User: The target is phosphoribosyl-ATP pyrophosphatase from Eggerthellaceae.

Target sequence: MKTYLSDDRTPPSSQIGAALDSLAKTIHERRSAGEESYTYRLLTGDLDKLLKKLVEEAHETTLAAKDIQALSGRDHTSEEYNANLDHFRYEAGDVVYHLLVLLERNGIDLEEFAAELNSRMTEEEIARRGGVVLLKPEHVNRGNH

Starting minibinder: RRLSFWERLQRYLRRRRRNRGPRRRRRRPLRARFRRLLRRRLARSGADPQEVAFAAGEQLKALEDADDADDEEFLRE

The predicted pose of the binder on its target:
């Protein structure tokens, strides 16, 4: 069962939800894009490639964090420090991208994923921050529990 | 014997860490510039701006993988 926001609703003040939604929808659309699409190749090709990329980007993210730590306590306005922050943000974004591709490949849509994340918070807290709980974990649990 | 996925991955990550260094750092600034150039080229086609932005990111990832000897080695194993 799916729940949709009404068209009359004001969008959230934060853009992170829209960014993830747009990215997930674009990835889904790449199922029909053909071999010229890198995302299509990840969705349809050797699963080992996608799994390796996910772990690789996570590993790069941790290495970038260590590079930033090594500069901790130095001038945080330095070109080197800021370049490392930019690199870390880039690698973190690639982790999210590849995870979303893997979720799509396994047939977990964004609403099911959101239900999983929401289960870690109360509905009151989500609402306080301008969110809406569309699905609950028990409504999307595909196991017997 | 053939290596498991996890053994291949562990070897890949070790090779990649060994090769991490000045060459990779020099490519960081070129990455952002190259993505911007790809976006301009794709925008000339009249395509939707969202498609152009996403496709440029895809092309950059494809080029990075093609230039990665460790990625090719992993896939062959």
């Amino acid at each position: 069962m799916k729940t949709y926001l009404s068209d009359d609703r004001t969008p959230p003040s934060s853009q992170i939800g829209a960014a993830l939604d747009s990215l997930a929808k674009t990835i889904h659309e790449r199922r029909s894009a053909g071999e010229e699409s890198y995302t299509y190749r990840l969705l349809t090709g050797d699963l080992d490639k996608l799994l390796k990329k996910l772990v690789e980007e996570a590993h790069e993210t941790t290495l970038a964090a260590k590079d930033i730590q090594a500069l901790s306590g130095r001038d945080h306005t330095s070109e080197e420090y800021n370049a490392n922050l930019d690199h870390f943000r880039y690698e973190a974004g690639d982790v999210v991208y590849h995870l979303l591709v893997l979720l799509e490949r396994n047939g977990i849509d964004l609403e099911e994923f959101a239900a999983e994340l929401n289960s870690r918070m109360t509905e009151e807290e989500i609402a306080r921050r301008g969110g809406v709980v569309l699905l609950k974990p028990e409504h999307v649990n595909r196991g017997n529990h | 014997r053939r290596l498991s996925f996890w053994e291949r991955l562990q070897r890949y990550l070790r090779r990649r860490r060994r090769n991490r260094g000045p060459r990779r750092r020099r490519r960081r600034p070129l990455r952002a510039r190259f993505r911007r150039l790809l976006r301009r080229r794709l925008a000339r086609s009249g395509a939707d701006p969202q498609e152009v932005a996403f496709a440029a990111g895809e092309q950059l990832k494809a080029l990075e993988d093609a230039d990665d000897a460790d990625d090719e080695e992993f896939l062959r194993e």

Every structure and outcome here is predicted, and none comes from a binding measurement.

The first step changes the binder with Y12W and R20H. Y12 lies against the target's K52 and E56, hydrogen bonding to the latter, while R20 forms salt bridges with its E60 and D67 and touches its L63. What happens?

Expert: Predicted affinity falls, so the starting design remains the running best. W12 keeps the packing but loses the hydrogen bond. H20 still touches the target's L63 and hydrogen bonds to its D67, but the salt bridges disappear. Either loss could be responsible.

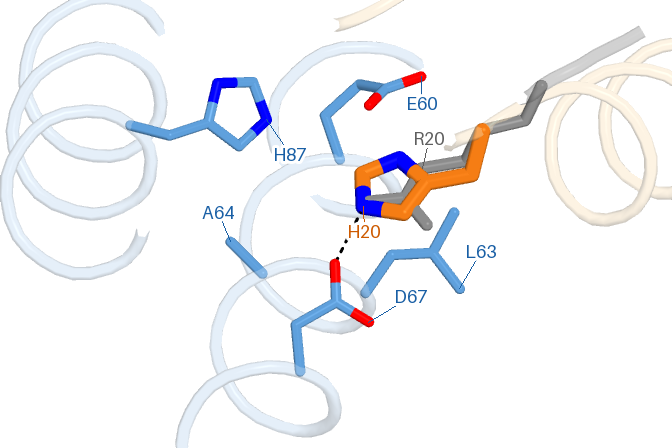
R20H near the target's E60, L63 and D67, with the old side chain gray, the new one orange and target residues blue. Dashes in these pictures mark polar contacts in a single prediction; the text follows the consensus of the predictions, so the two can differ.

User: What about R28S, F54Q and E58F? R28 contacts the target's D67 and H87. On helix 2, F54 nestles among the target's L23, T26, R30, T39 and Y97, and E58 pairs with its R30 and hydrogen bonds along S37 to T39.

Expert: This variant ranks far lower and has no reliable modelled placement. Losing both an aromatic contact and a polar network is plausibly costly, though the three changes cannot be separated.

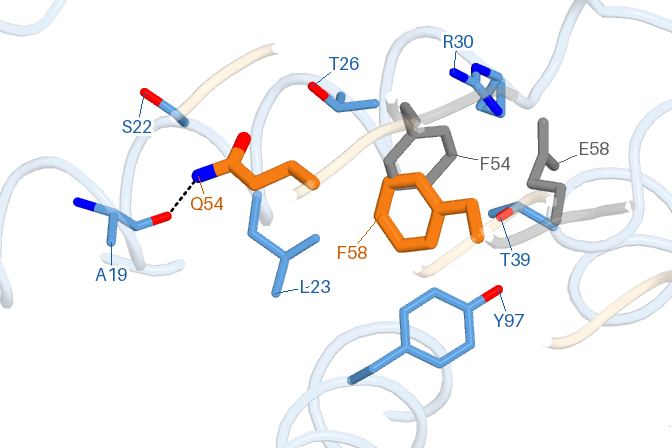
E58F and F54Q with the target's L23, T26, R30, T39 and Y97.

User: Next come Y12Q, R24K and E51Y. Y12 sits on the target's K52 and E56, R24 has no consistent partner, and E51 pairs with the target's R30, close to its acidic E29.

Expert: The predicted effect is strongly negative, and the binder's position becomes uncertain. Removing the ring at 12 or adding one at 51 might explain it.

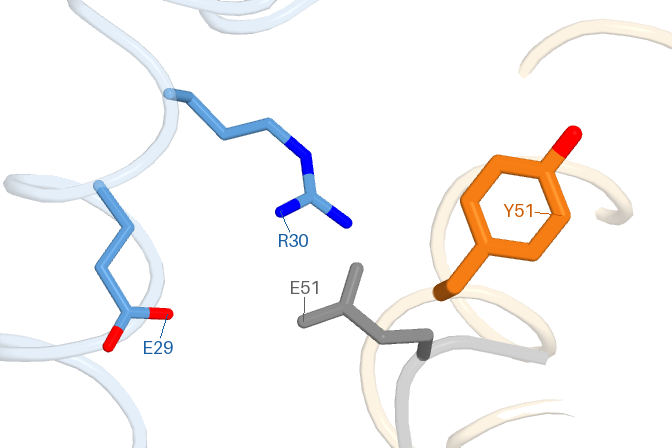
E51Y beside the target's E29 and R30, with the variant laid onto the earlier design's pose.

User: And R16E alone? This helix 1 arginine forms salt bridges with the target's E56 and E60.

Expert: Predicted affinity falls sharply, with no dependable binding arrangement. A negative charge facing those glutamates probably turns attraction into repulsion.

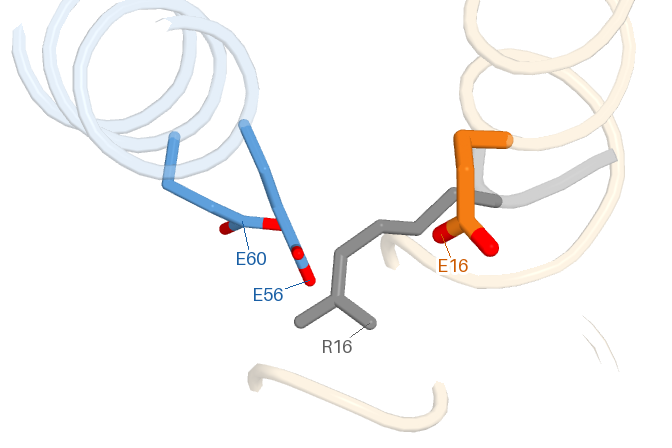
R16E next to the target's E56 and E60.

User: How do R16K and E51Q fare? They replace the arginine facing the target's E56 and E60 and the glutamate paired with its R30.

Expert: The ranking barely moves, and the running best stays. K16 retains the salt bridge to the target's E56, and Q51 hydrogen bonds to its R30. Lysine seems adequate at 16 because it preserves the positive charge.

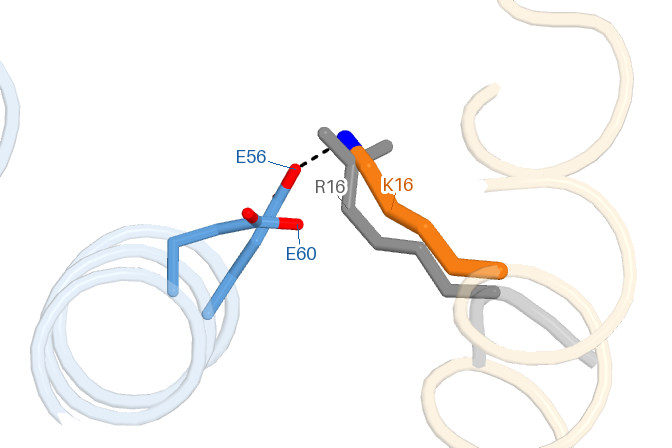
R16K with the target's E56 and E60.

User: What does Y12E do, replacing the ring that rests on the target's K52 and E56?

Expert: It ranks lower, and the complex cannot be modelled with confidence. Glutamate could in principle pair with the target's K52, but it gives up the ring and likely repels the target's E56.

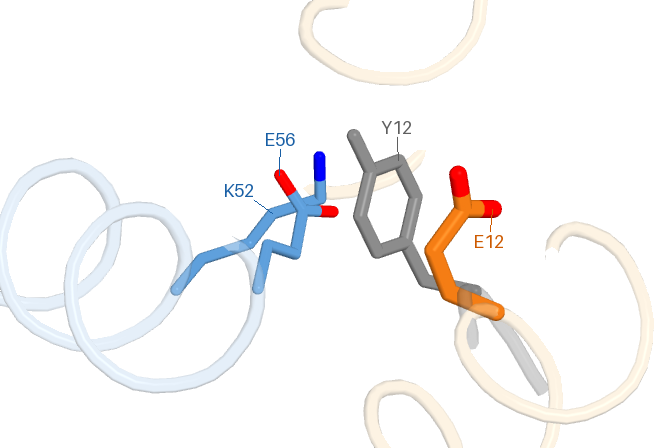
Y12E near the target's K52 and E56.

User: Now R28Y. The arginine has a salt bridge to the target's D67, and both packs and hydrogen bonds with its H87.

Expert: Predicted affinity is essentially unchanged, so R28 stays. Tyrosine keeps only the packing on the target's H87, suggesting that the polar contacts here are dispensable or that the ring compensates.

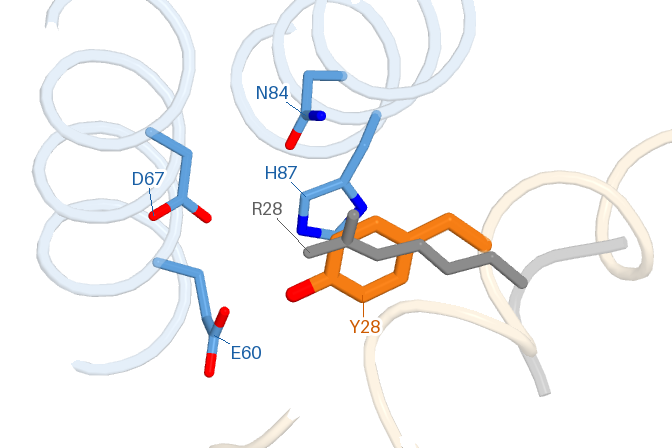
R28Y with the target's E60, D67, N84 and H87.

User: What about F54L, at the phenylalanine surrounded by the target's L23, T26, R30, T39 and Y97?

Expert: The design ranks much lower, without a trustworthy placement. Leucine is also hydrophobic, so this site probably needs the reach and flat surface of the ring.

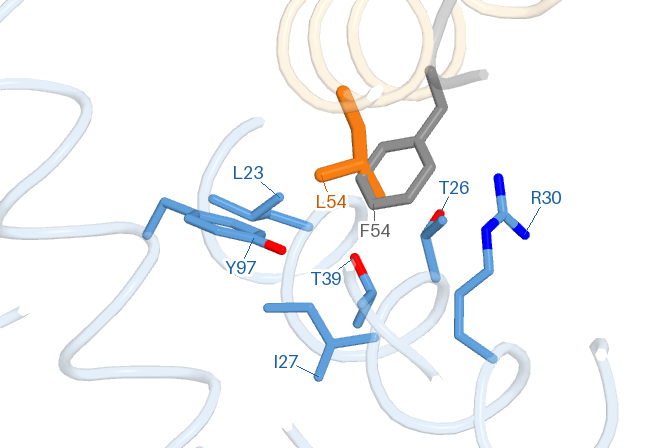
F54L among the target's L23, T26, I27, R30, T39 and Y97.

User: This step combines R16S, R20Y and K61Q. R16 pairs with the target's E56 and E60, and R20 with its E60 and D67. K61, on helix 2, touches the target's Y38 and Y97 and pairs with its D94.

Expert: Predicted affinity drops steeply, and no clear arrangement emerges. Removing three positive charges that face acidic residues may be too much, but no single change can be blamed.

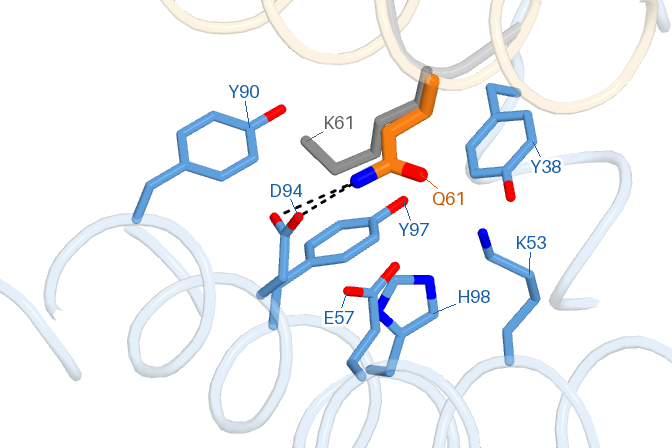
K61Q with the target's Y38, D94, Y97 and nearby residues.

User: And A55T with G57H, both on helix 2? A55 just grazes the target's R30, and G57 makes no lasting contact.

Expert: Predicted affinity rises, and this becomes the running best. H57 packs against the target's Y97, while T55 still only grazes its R30. The binder's Q50, R31 and L60 gain contacts with the target's T26, H87 and Y90 respectively, though R20 loses its salt bridge to the target's E60. Filling the space beside glycine is a plausible reason, but neither change is tested alone.

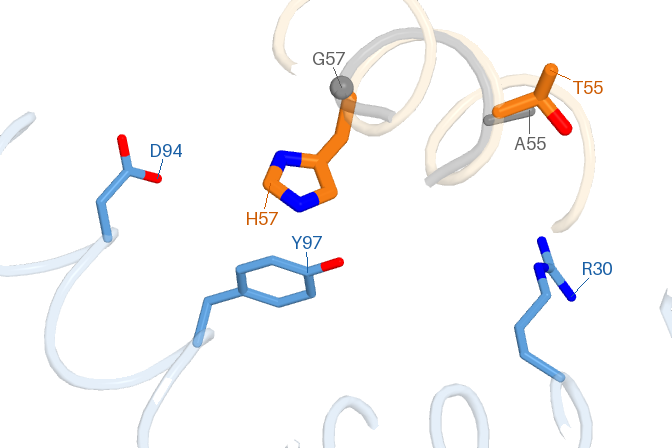
G57H and A55T with the target's R30, D94 and Y97.

User: From there, what do L9I, R35I and D65A do? L9 rests on the target's K52 and V55, and R35 brushes its Y90. D65 hydrogen bonds to the target's Y38 and pairs with its K49 and K53.

Expert: The predicted effect is heavily negative, leaving the binder's position unresolved. Alanine cannot replace the polar contacts of D65, and the branched isoleucines may suit the helix less well.

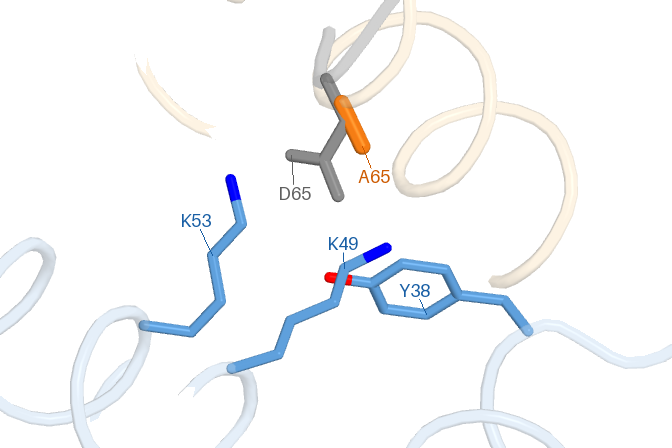
D65A near the target's Y38, K49 and K53.

User: Then R35F and D71Q? R35 is at the edge of the target's Y90, and D71, on helix 3, forms salt bridges with its K49 and K52.

Expert: This ranks far below the running best. Neither new residue holds a contact. The binder's L9, Y12 and L13 lose contacts, while its R27 meets the target's K53, E57 and E91. That suggests a shifted binder, perhaps because the acid anchoring helix 3 is gone.

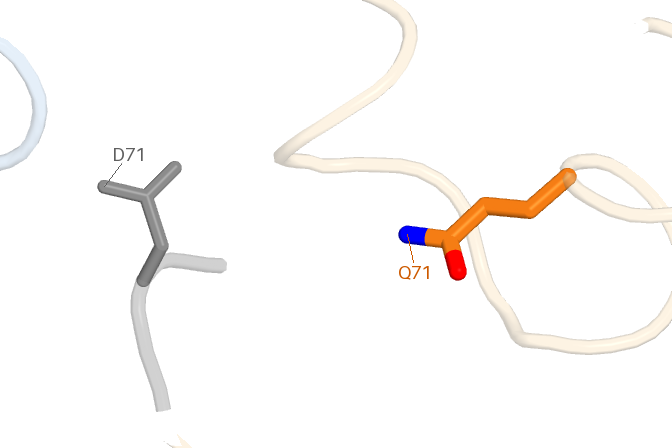
D71Q with the old binder laid onto the new pose, where no target residue is close enough to draw.

User: What about R20Y by itself? In the running best, R20 touches the target's L63 and pairs with its D67.

Expert: It ranks higher and is carried forward. Y20 packs on both residues and hydrogen bonds to the target's D67, while the binder's R24 picks up a salt bridge to the target's E60. Tyrosine likely suits this mixed surface by offering both a ring and a hydroxyl. The earlier loss involving R20Y may therefore reflect its companion changes or the different background.

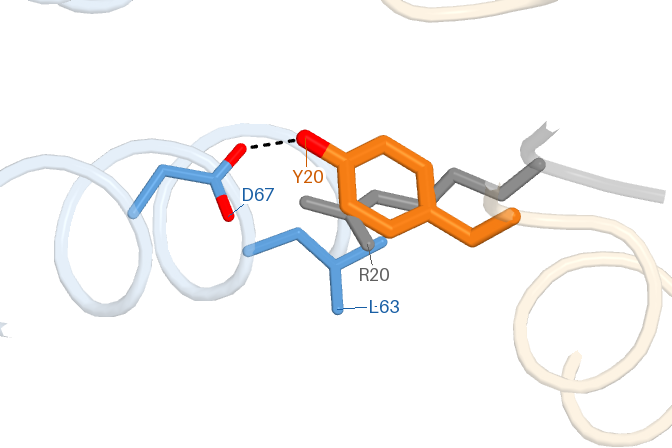
R20Y beside the target's L63 and D67.

User: Next are F5W, Y20F and E58Y. F5 lies on the target's D48 and L51, Y20 contacts its L63 and D67, and E58 engages its R30 and S37 to T39.

Expert: Predicted affinity falls a long way, and the placement is unreliable. Phenylalanine lacks the hydroxyl at 20, tyrosine is unlikely to reproduce the network at 58, and tryptophan may crowd position 5. Any could contribute.

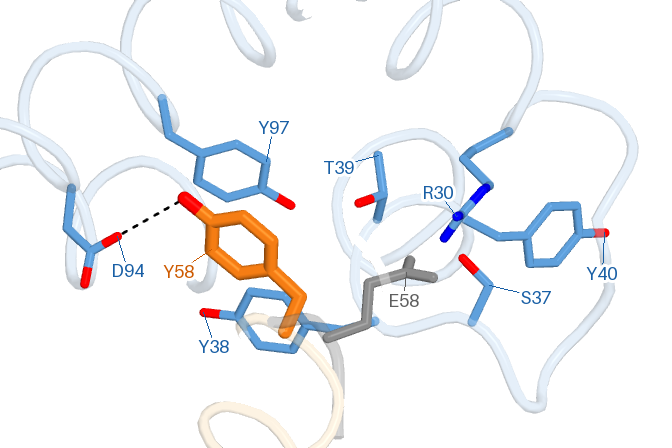
E58Y with the target's R30, S37, Y38, T39 and neighbors.

User: How about R16V, R35E and K61Q? R16 pairs with the target's E56 and E60, and R35 now packs on its Y90. K61 touches the target's Y38 and pairs with its E57 and D94, close to its positive K53.

Expert: The ranking drops substantially. V16 touches the target's H59 but has no salt bridges, and E35 loses contact. Q61 stays on the target's Y38 and hydrogen bonds to its D94. Losing the charge at 16 is a likely contributor, consistent with the other substitutions there.

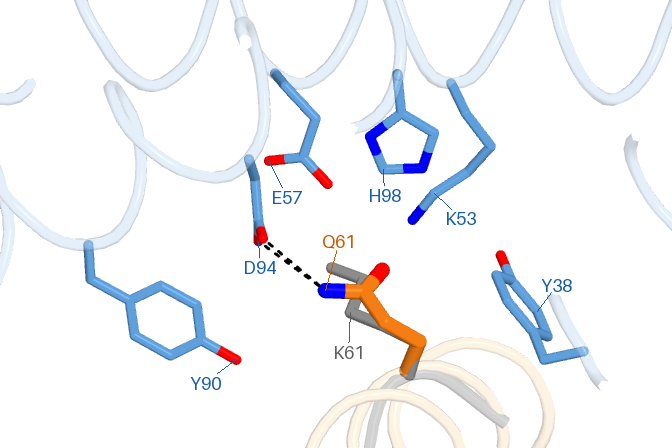
K61Q near the target's Y38, K53, E57 and D94.

User: And E58Q with F74I? E58 pairs with the target's R30 and hydrogen bonds to its S37 and T39 and the backbone of its Y38 and T39. F74, on helix 3, covers the target's D48 and K52.

Expert: The predicted effect is severely negative, with no convincing model of the complex. Glutamine has nearly the shape of glutamate, but loses the charge and swaps an acceptor oxygen for a donor group. That may disrupt the network, although the lost ring at 74 could also matter.

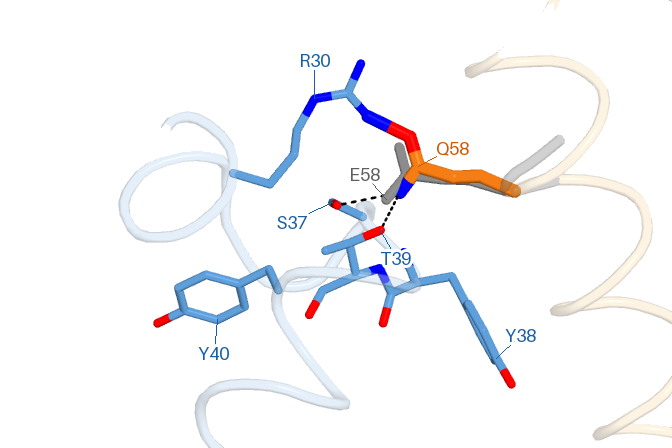
E58Q with the target's R30 and S37 to Y40.

User: What does A62D do? This helix 2 alanine only skims the target's Y38 and R41.

Expert: The predicted effect is neutral, and A62 is kept. D62 packs on the target's Y38 and pairs with its R41, while the binder's F54 loses contact with the target's T39. The cost of stripping water from the charges may offset the new salt bridge.

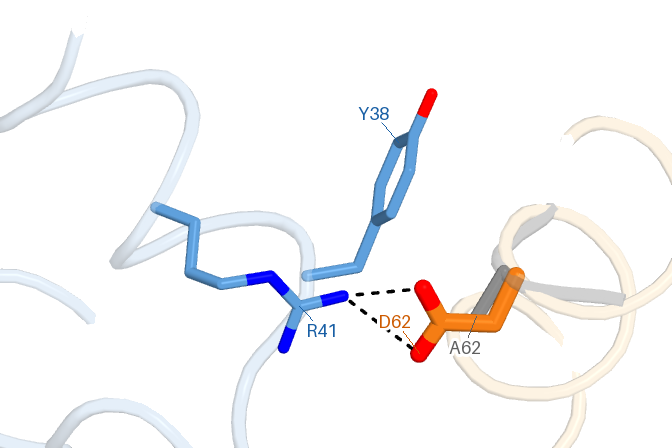
A62D next to the target's Y38 and R41.

User: What about R8D, at the helix 1 arginine paired with the target's D48?

Expert: Predicted affinity falls markedly. D8 pairs with the target's K52 instead, and the binder's Y12 loses its contacts with that lysine. The new salt bridge seems a poor trade, drawing the lysine away and placing an acid near the target's D48.

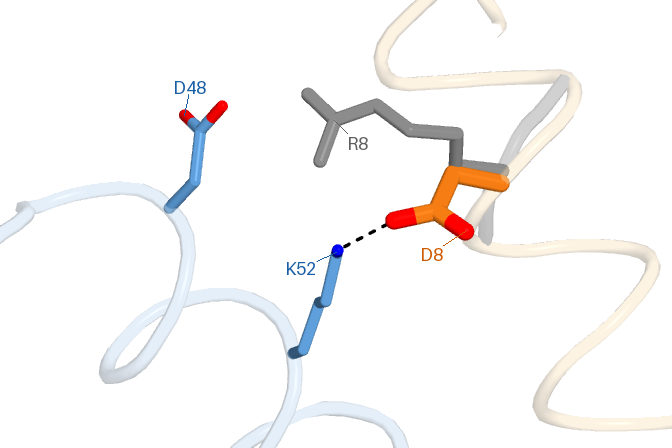
R8D with the target's D48 and K52.

User: Now P22E, R44A and K61Q. Neither P22 in helix 1 nor R44 in a loop has a regular target partner. K61 touches the target's Y38 and pairs with its E57 and D94, near its K53.

Expert: The variant ranks higher and becomes the running best. E22 and A44 make no stable target contacts, while Q61 packs on the target's Y38 and hydrogen bonds to its D94. The binder's Y20 trades packing on the target's D67 for its E60 and H87, and R23 replaces R24 as a partner for that glutamate. Removing proline may steady helix 1, and glutamine may ease repulsion from the target's K53. Still, K61Q also appears in two much lower-ranked variants, so the credit cannot be assigned.

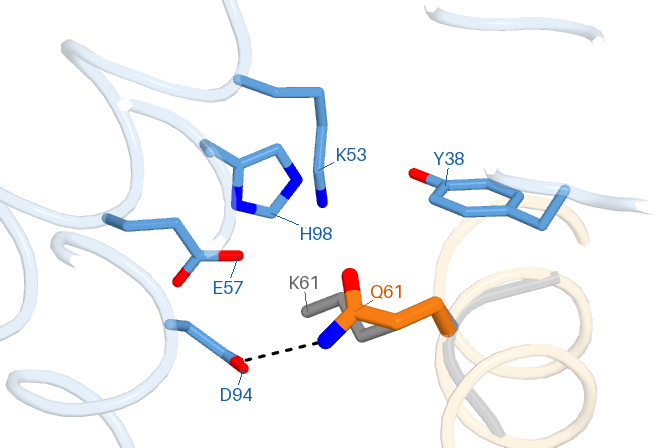
K61Q with the target's Y38, K53, E57, D94 and H98.

User: Which design is best overall?

Expert: The one carrying R20Y, P22E, R44A, A55T, G57H and K61Q. It ranks far above the start, and its interface is predicted with confidence.

Final sequence: RRLSFWERLQRYLRRRRRNYGERRRRRRPLRARFRRLLRRRLAASGADPQEVAFTAHEQLQALEDADDADDEEFLRE

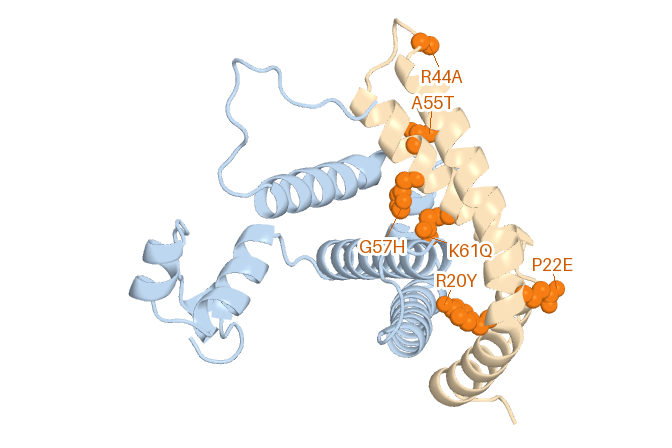
The final complex, with the target pale blue, the binder pale orange and side chains that differ from the start as orange spheres.

User: What does this target want from a binder?

Expert: On helix 1, the predictions favor positive side chains at 8 and 16, facing the target's D48 and its E56 and E60. They favor tyrosine at 12, against the target's K52 and E56, and at 20, against its L63 and D67. Positions 28 and 51 appear more tolerant.

On helix 2, they favor phenylalanine at 54, near the target's L23 and Y97. With less certainty, since these are only changed in combination, they favor histidine at 57, glutamate at 58 for the target's R30 and S37 to T39, and acids at 65 and 71 for its K49, K52 and K53.

The predictions argue against acids at 8, 12 or 16, against shrinking F54 to leucine, and against assuming that a new salt bridge is enough to improve a design.